A phenylalanine on a loop of SoxS, a protein from Alphaproteobacteria, is the landmark of this binding site. The starting design, a minibinder of 73 residues, gathers side chains from both of its helices around that one ring.

Target sequence: MMLALALPAAAAELVMIDREGCGYCIAWKKEIGPAYPNTDLGQFAPLRVVNIREGEPDGVSFARPVLFTPTFILIEDGAELARIEGYPGEDFFWGLLEKMLKENTDFVGSS

Starting binder: SKRRRKFFKNSDLFEEFKNRVKYYEDFYKDNLDYYKDELSDEELDELADAFEEVFEKRFDDFVELAEEDLENQ

The predicted pose of the binder on its target:
């Protein structure tokens, strides 16, 4: 339980970079979006939507430029830990997200 | 199983792989359409190179997830 890592990880975010007219962004928001805040993944890393033209939010540092929408960036303590470019469908996306959280944080899911 | 280390061979997994390839081709085209009037030919080549890296990484992730699914299911 050490613990300093786990507790600050409650400040983790999933930053979704979108743009107007992005079909796969719309698909994600329809298929994943409603359920996301009710999952342990979504409670661990709450969603923040940022338009690609806005760039890095204040206090957040991306590891490299964002070139594609959608792009999902795992942020912890203001720094990018990992990202998923694209939305390849519902079941695959949940798997990718869980893998990313488990590999990069103290996340322990029940799924 | 040793089949976990190969591309999909049964029809269900092979079809799923083809769907993922199709998705990433469409994903790239959608993003390219967004940029094409704003970028030079060199910048478009850089975008294509970046996409290739995305595709390779996601393909590797798909293979890993499929292997884990076979082990747990």
């Amino acid at each position: 339980m050490m613990l300093a890592l786990a507790l600050p990880a409650a400040a983790a975010e999933l930053v979704m970079i979108d743009r107007e007219g992005c079909g796969y962004c719309i698909a994600w928001k329809k298929e994943i979006g409603p359920a996301y805040p009710n999952t342990d993944l979504g409670q661990f890393a709450p969603l923040r939507v940022v338009n690609i033209r806005e760039g890095e939010p204040d206090g957040v540092s991306f590891a490299r430029p964002v070139l594609f929408t959608p792009t999902f960036i795992l942020i912890e303590d203001g720094a990018e830990l990992a990202r998923i470019e694209g939305y390849p469908g519902e079941d695959f996306f949940w798997g990718l997200l869980e893998k990313m959280l488990k590999e990069n944080t103290d996340f322990v899911g029940s799924s | 199983s040793k089949r976990r280390r190969k591309f999909f061979k049964n029809s269900d997994l092979f079809e799923e792989f083809k769907n993922r390839v199709k998705y990433y081709e469409d994903f790239y085209k959608d993003n390219l359409d967004y940029y094409k009037d704003e970028l030079s030919d060199e910048e478009l080549d850089e975008l294509a190179d970046a996409f290739e890296e995305v595709f390779e990484k996601r393909f590797d992730d798909f293979v890993e997830l499929a292997e884990e699914d076979l082990e747990n299911q």

The ring belongs to target Phe68. Beyond it, the binder crosses target Glu85 and Pro88 to reach a helix bearing target Phe92, Leu96 and Lys99. All structures and binding changes here are computed predictions, with nothing measured at the bench. Each variant makes a few swaps in the incumbent, the best binder so far, and is compared with it.

The first variant combines L47F and F51H in the binder's second helix, where Leu47 rests on target Leu67 and Phe68, and Phe51 on target Phe68. It is predicted to bind more weakly. Both new rings keep those partners, while binder Arg20 loses its hydrogen bond to the backbone of target Pro88. Extra bulk or polarity may fit this greasy patch less well.

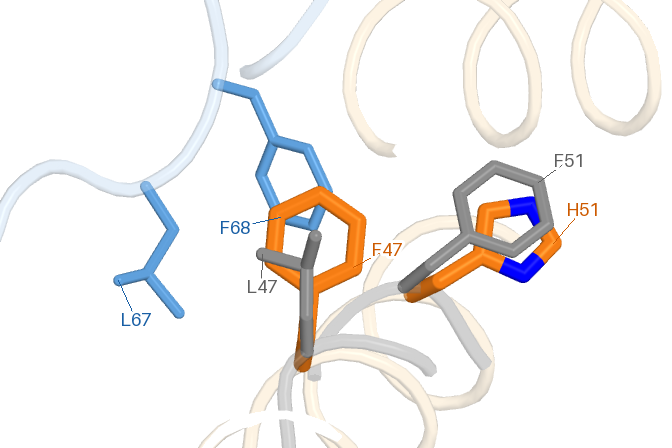
L47F and F51H beside target Leu67 and Phe68, with old side chains gray, new ones orange and target residues blue. Here and below, any dashes link polar atoms that lie close in one sampled model; the text follows the consensus of the predictions, so the two can differ.

Next come Y34F, Y35F and R58K. Binder Tyr34 lies against target Arg19, Tyr35 hydrogen-bonds to the backbone of target Leu67, and Arg58 forms a salt bridge with target Glu85 while touching target Leu96. The variant scores far below the incumbent, and no reliable pose emerges. These conservative-looking swaps remove two hydroxyls and a guanidinium group, so lost hydrogen bonding is a possible cause.

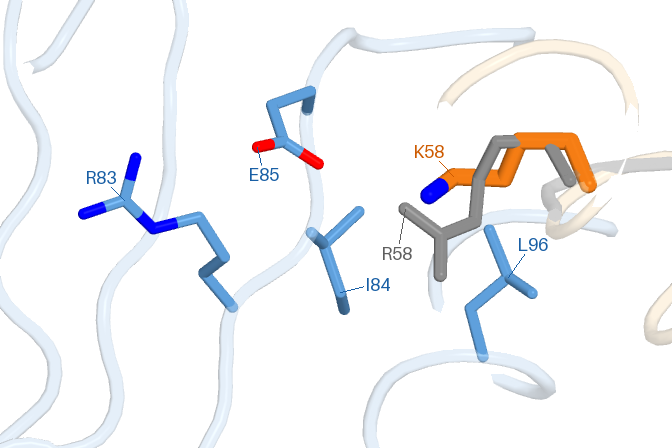
R58K with target Arg83, Ile84, Glu85 and Leu96.

D26A, Y35L and L47S alter an aspartate that grazes target Tyr24 and the two binder residues lying on target Leu67. The set is predicted to be harmless, with no clear gain. Leu35 now meets target Phe68, while Ala26 and Ser47 only brush the surface. New contacts may compensate, including binder Tyr28 on target Phe68 and a salt bridge from binder Glu38 to target Arg53. The swaps are not kept.

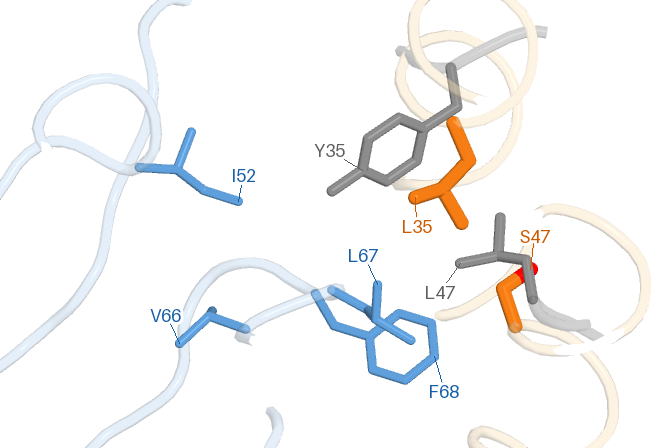
Y35L and L47S near target Ile52, Val66, Leu67 and Phe68.

D30V, N31W and Y34D fall in the first helix. Binder Asp30 pairs with target Arg19, Tyr34 leans on that arginine, and Asn31 touches target Phe68 and hydrogen-bonds to the backbone of target Thr69. Binding is predicted to be much weaker. The binder cannot be placed with confidence, but valine cannot form a salt bridge, and tryptophan may be too large for the asparagine's niche.

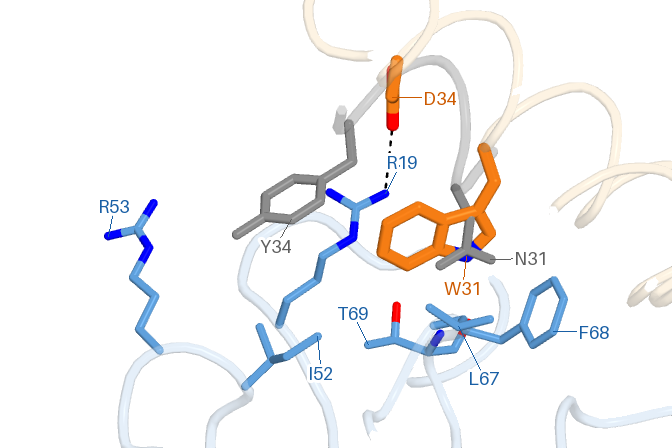
N31W and Y34D among target Arg19, Ile52, Arg53, Leu67, Phe68 and Thr69.

Consider F27W, Y34M and A50R. Binder Phe27 covers target Phe68, Glu85 and Gly86, Tyr34 meets target Arg19, and Ala50 abuts target Phe68. The combination is predicted to diminish binding. Met34 keeps its partner, Trp27 bonds to the backbone of target Thr69, and Arg50 pairs with target Glu85 as binder Arg58 loses that bridge. Arg50 also approaches target Arg64 and Arg83, so repulsion may offset the added contacts.

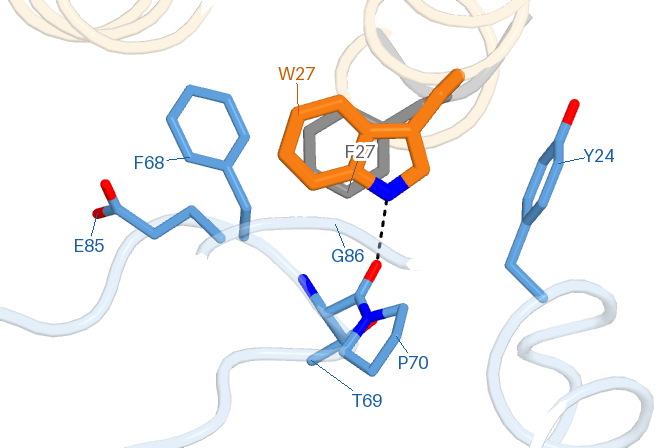
F27W with target Tyr24, Phe68, Thr69, Pro70, Glu85 and Gly86.

L47F returns alongside E53K. Binder Leu47 sits on target Leu67 and Phe68, whereas binder Glu53 has no lasting partner. This variant scores below the incumbent. The contacts are unchanged and do not explain why, although two setbacks involving Phe47 cast suspicion on the larger side chain.

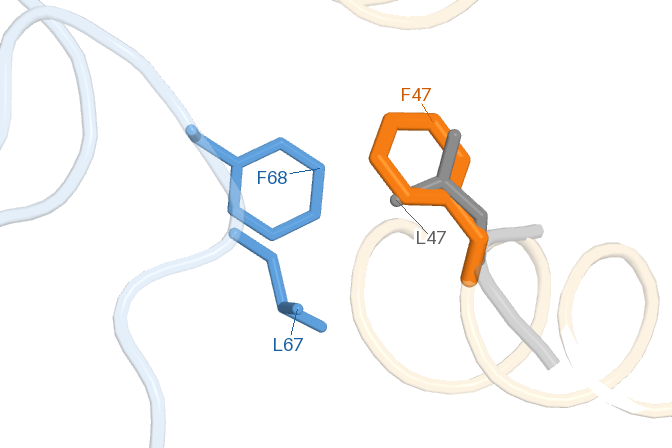
L47F against target Leu67 and Phe68.

D30Y, A50Y and R58Q replace the binder's salt-bridge partners for target Arg19 and Glu85, along with the alanine beside target Phe68. The swaps are predicted to be very harmful, leaving no trustworthy pose. Removing two charge pairs could be responsible, as could placing a ring where a methyl group sat.

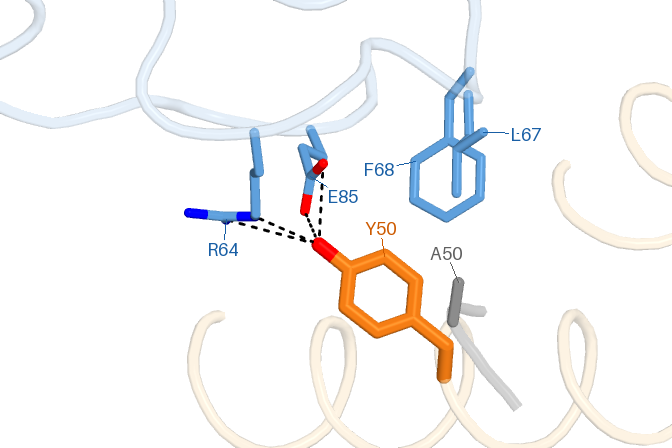
A50Y near target Arg64, Leu67, Phe68 and Glu85.

F27T and R58Y change two neighbours of target Glu85: binder Phe27, which also reaches target Phe68 and Gly86, and binder Arg58, which also reaches target Leu96. The variant is predicted to bind far more weakly. Its placement is uncertain, but threonine plausibly covers too little surface, and tyrosine cannot supply arginine's charge.

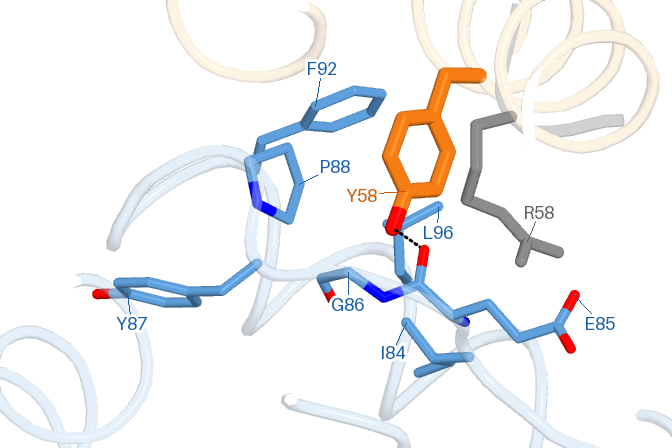
R58Y with target Ile84, Glu85, Gly86, Tyr87, Pro88, Phe92 and Leu96.

F27Y, N31F and A50M all involve binder residues that touch target Phe68, with Asn31 also bonding to the backbone of target Thr69. The result scores far below the incumbent and has no dependable pose. All three side chains grow, which suggests crowding, and phenylalanine cannot reproduce the amide's hydrogen bond.

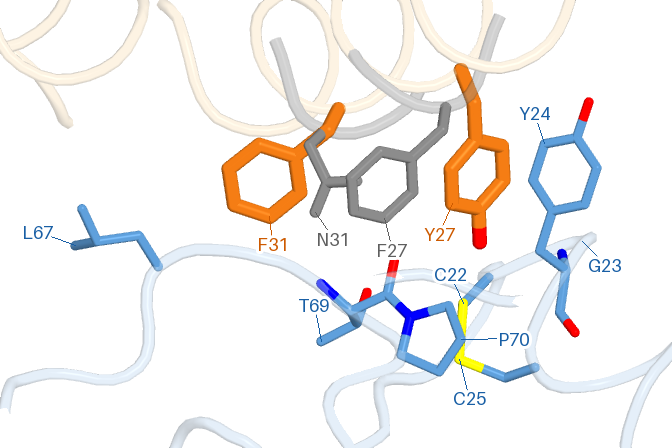
F27Y and N31F laid onto the incumbent's pose, near target Cys22, Tyr24, Leu67, Thr69 and Pro70.

Farther along the second helix are D61M and F62W. Binder Asp61 touches target Leu96 and pairs with target Lys99, while Phe62 meets target Phe92. The pair is predicted to diminish binding. Met61 keeps both neighbours without the salt bridge, and Trp62 makes no persistent contact. Either loss could matter: a larger hydrophobic side chain does not guarantee more packing.

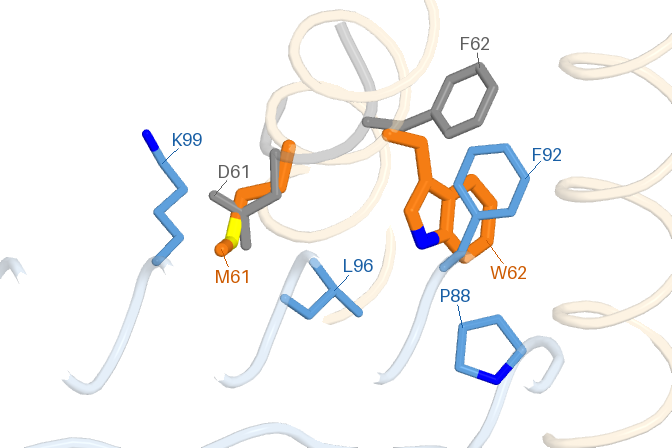
D61M and F62W with target Pro88, Phe92, Leu96 and Lys99.

Y35H and F51D replace the binder's tyrosine on target Leu67 and a phenylalanine on target Phe68. The variant is predicted to bind more weakly. His35 preserves the hydrogen bond to the leucine's backbone but gives up the packing, and Asp51 sets a charge against target Phe68. Both polar replacements of binder Phe51 accompany setbacks, suggesting a preference for a nonpolar group.

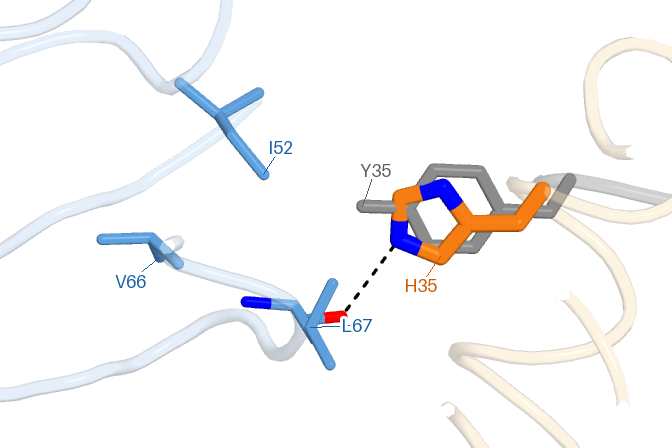
Y35H beside target Ile52, Val66 and Leu67.

Now take Y34F with E56K. Binder Tyr34 rests on target Arg19, and Glu56 has no stable contact across the interface. The pair is predicted to boost binding and gives a new incumbent. Phe34 spreads over target Arg19, Gly21 and Cys22, while Lys56 remains unpartnered. Broader packing or the altered charge could be at work. Evidently Y34F is tolerable here, despite the sharp drop when it accompanies Y35F and R58K.

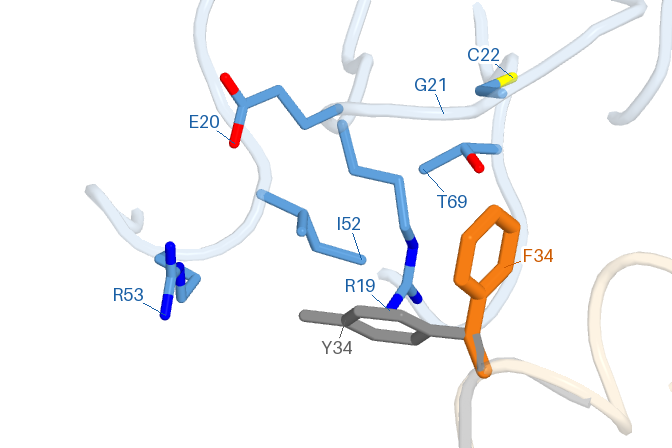
Y34F with target Arg19, Glu20, Gly21, Cys22, Ile52, Arg53 and Thr69.

R20H, V54S and F62R are made on this new background. Binder Arg20 bonds to the backbone of target Pro88 and, like Phe62, touches target Phe92; Val54 contacts target Phe68 and Glu85. Predicted binding is about the same, so the incumbent stays. His20 disengages, Ser54 keeps only target Glu85, and Arg62 still lies on target Phe92. Binder Asp30 regains its bonds to target Arg19, absent in the incumbent, which may balance the losses.

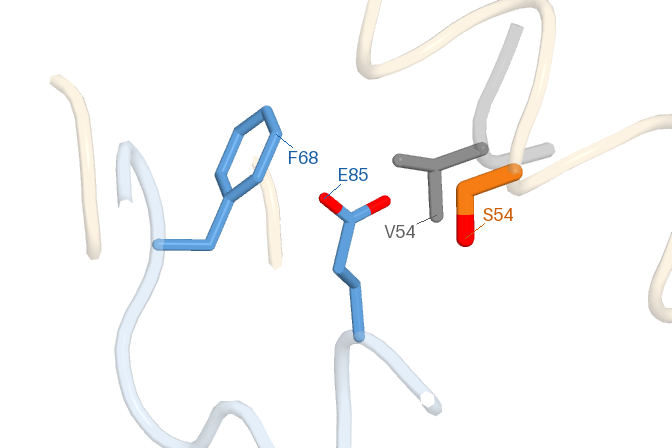
V54S next to target Phe68 and Glu85.

F34Y restores the binder's tyrosine, and L65F accompanies it. Beforehand, Phe34 touches target Arg19, Gly21 and Cys22, and Leu65 touches target Phe92 and Gly95. This variant is predicted to bind more tightly and becomes the incumbent, carrying E56K and L65F. Phe65 spans target Phe92, Gly95, Leu96 and Lys99, plausibly because the glycine leaves room for a flat ring against the helix. Credit cannot be separated, however: Tyr34 withdraws to target Arg19, and binder Asp30 again bonds to that arginine. Binder Arg58, meanwhile, loses its bridge to target Glu85.

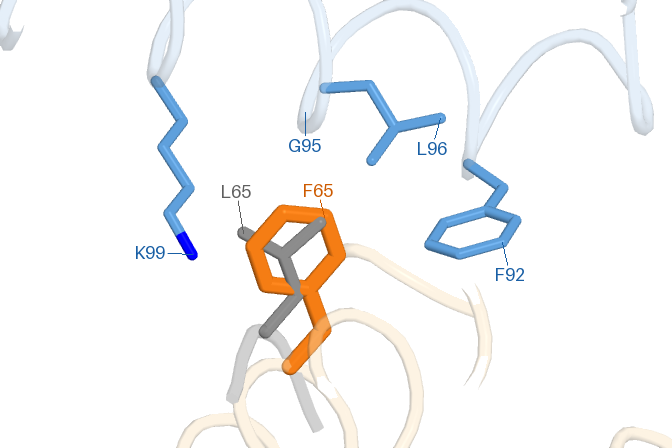
L65F with target Phe92, Gly95, Leu96 and Lys99.

D61Y and F65M change that newly placed ring and the binder aspartate that touches target Phe92 and Leu96 and pairs with target Lys99. They are predicted to be very harmful. Tyr61 finds a hydrogen bond to the backbone of target Leu96, but Met65 has no steady partner, and neither binder position 61 nor Glu64 now forms a salt bridge with the lysine. One new bond probably cannot repay those losses.

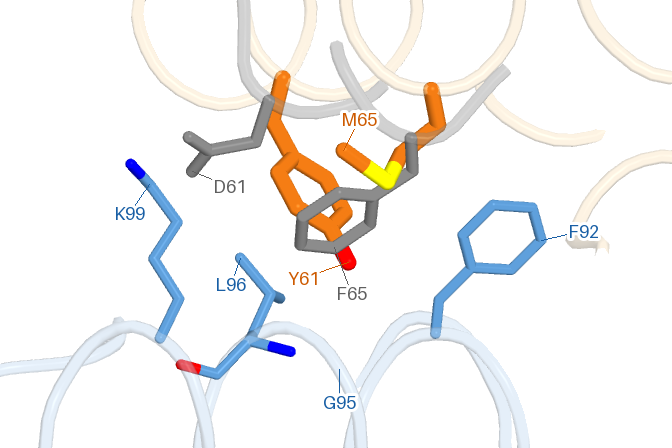
D61Y and F65M facing target Phe92, Gly95, Leu96 and Lys99.

R3M, Y24W and F51L are scattered along the binder. Its Arg3 has no regular partner, its Tyr24 rests on target Pro88, and its Phe51 on target Phe68. The variant scores far below the incumbent. Met3 skims target Ser111 and Leu51 retains its contact, but Trp24 leaves the proline. Aromatic rings often pack favorably on proline, making that loss a reasonable suspect.

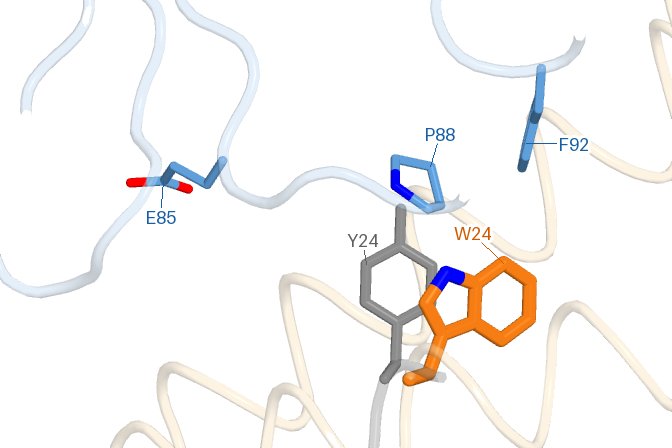
Y24W near target Glu85, Pro88 and Phe92.

N31T and F65L act on separate patches: binder Asn31 contacts target Phe68 and Thr69, and Phe65 lies along the helix at target Gly95. Binding is predicted to be much weaker. The pose shifts, Thr31 lacks the backbone hydrogen bond, Leu65 reaches only target Phe92 and Gly95, and binder Asp30 releases target Arg19. Since earlier incumbents manage with Leu65, the shorter reach of threonine may contribute substantially.

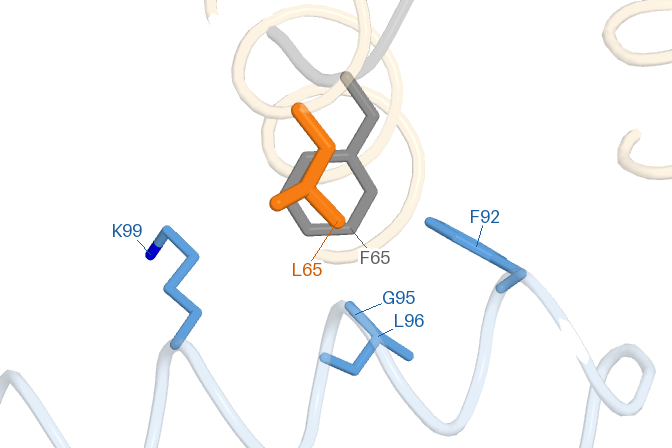
F65L beside target Phe92, Gly95, Leu96 and Lys99.

R58K and F65A both replace binder residues touching target Leu96, with Phe65 also covering target Phe92, Gly95 and Lys99. They are predicted to diminish binding sharply, and no credible pose results. Alanine presumably leaves the ring's patch uncovered. Every variant replacing Arg58 loses a reliable pose, though none changes it alone, and its original salt bridge cannot be the whole explanation because this incumbent already lacks it.

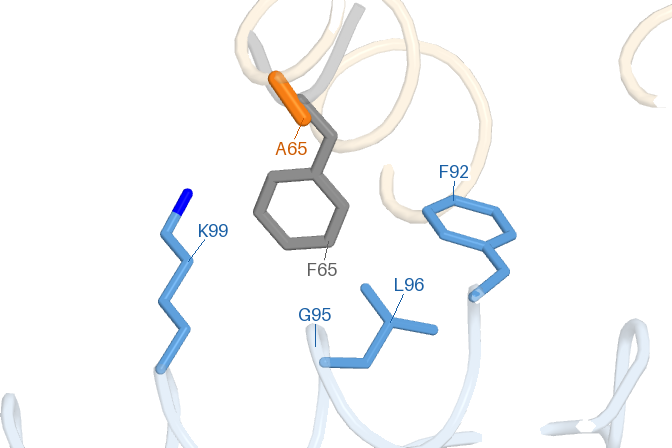
F65A laid onto the incumbent's pose, with target Phe92, Gly95, Leu96 and Lys99.

K9R, D26G and V54I involve a loop and both helices of the binder. Lys9 touches target Asp91, Asp26 touches target Tyr24, and Val54 now contacts only target Glu85. The set is predicted to be helpful and is kept. Arg9 forms salt bridges with target Glu90 and Asp91, plus a backbone hydrogen bond to the latter. Ile54 reaches target Phe68 as well as Glu85, Gly26 hardly meets the target, and binder Phe27 adds target Thr69 and Pro70. Charge pairing and snugger packing may both contribute.

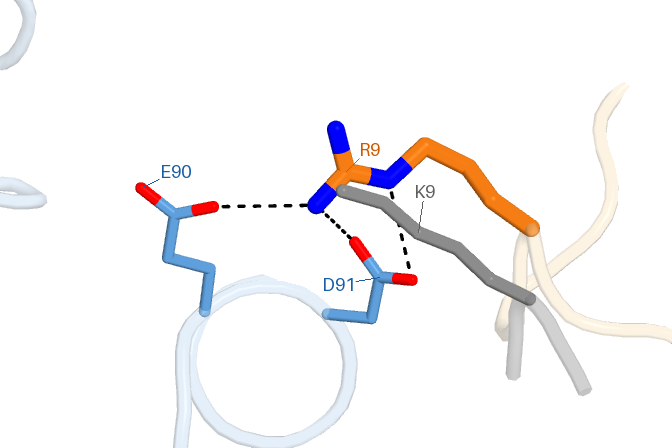
K9R with target Glu90 and Asp91.

This last variant is the best overall. It carries K9R, D26G, V54I, E56K and L65F, has a confidently modelled interface, and is predicted to bind far more tightly than the starting design.

Final binder: SKRRRKFFRNSDLFEEFKNRVKYYEGFYKDNLDYYKDELSDEELDELADAFEEIFKKRFDDFVEFAEEDLENQ

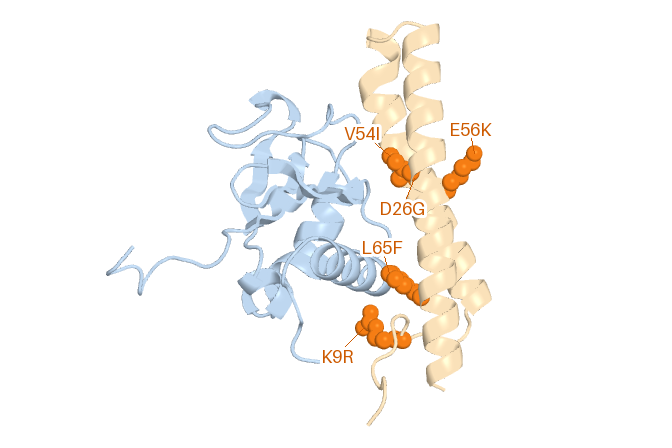
The final complex, with the target pale blue, the binder pale orange and side chains that differ from the start as orange spheres.

What, then, does SoxS want from a binder? Because swaps always come in groups, the preferences at single positions are inferences. Around target Phe68, the predictions favor a close-fitting nonpolar cradle of binder Phe27, Ala50, Phe51 and Ile54, with more latitude at binder positions 35 and 47. Beside it they favor precise polar partners: binder Asn31 for the backbone of target Thr69, and binder Asp30 with an aromatic ring at position 34 for target Arg19.

Across the rest of the site, the predictions favor binder Tyr24 on target Pro88, Phe65 over target Gly95, and Arg58 against target Phe92 and Leu96. Complementary charges complete the interface, with binder Arg9 facing target Glu90 and Asp91, and binder Asp61 and Glu64 facing target Lys99. The changes to avoid, on these predictions, are bulkier side chains at binder positions 27, 31, 47 and 50, polar ones at 51, tryptophan at 24 or 62, and the loss of binder Asn31, Arg58, Asp61 or Phe65.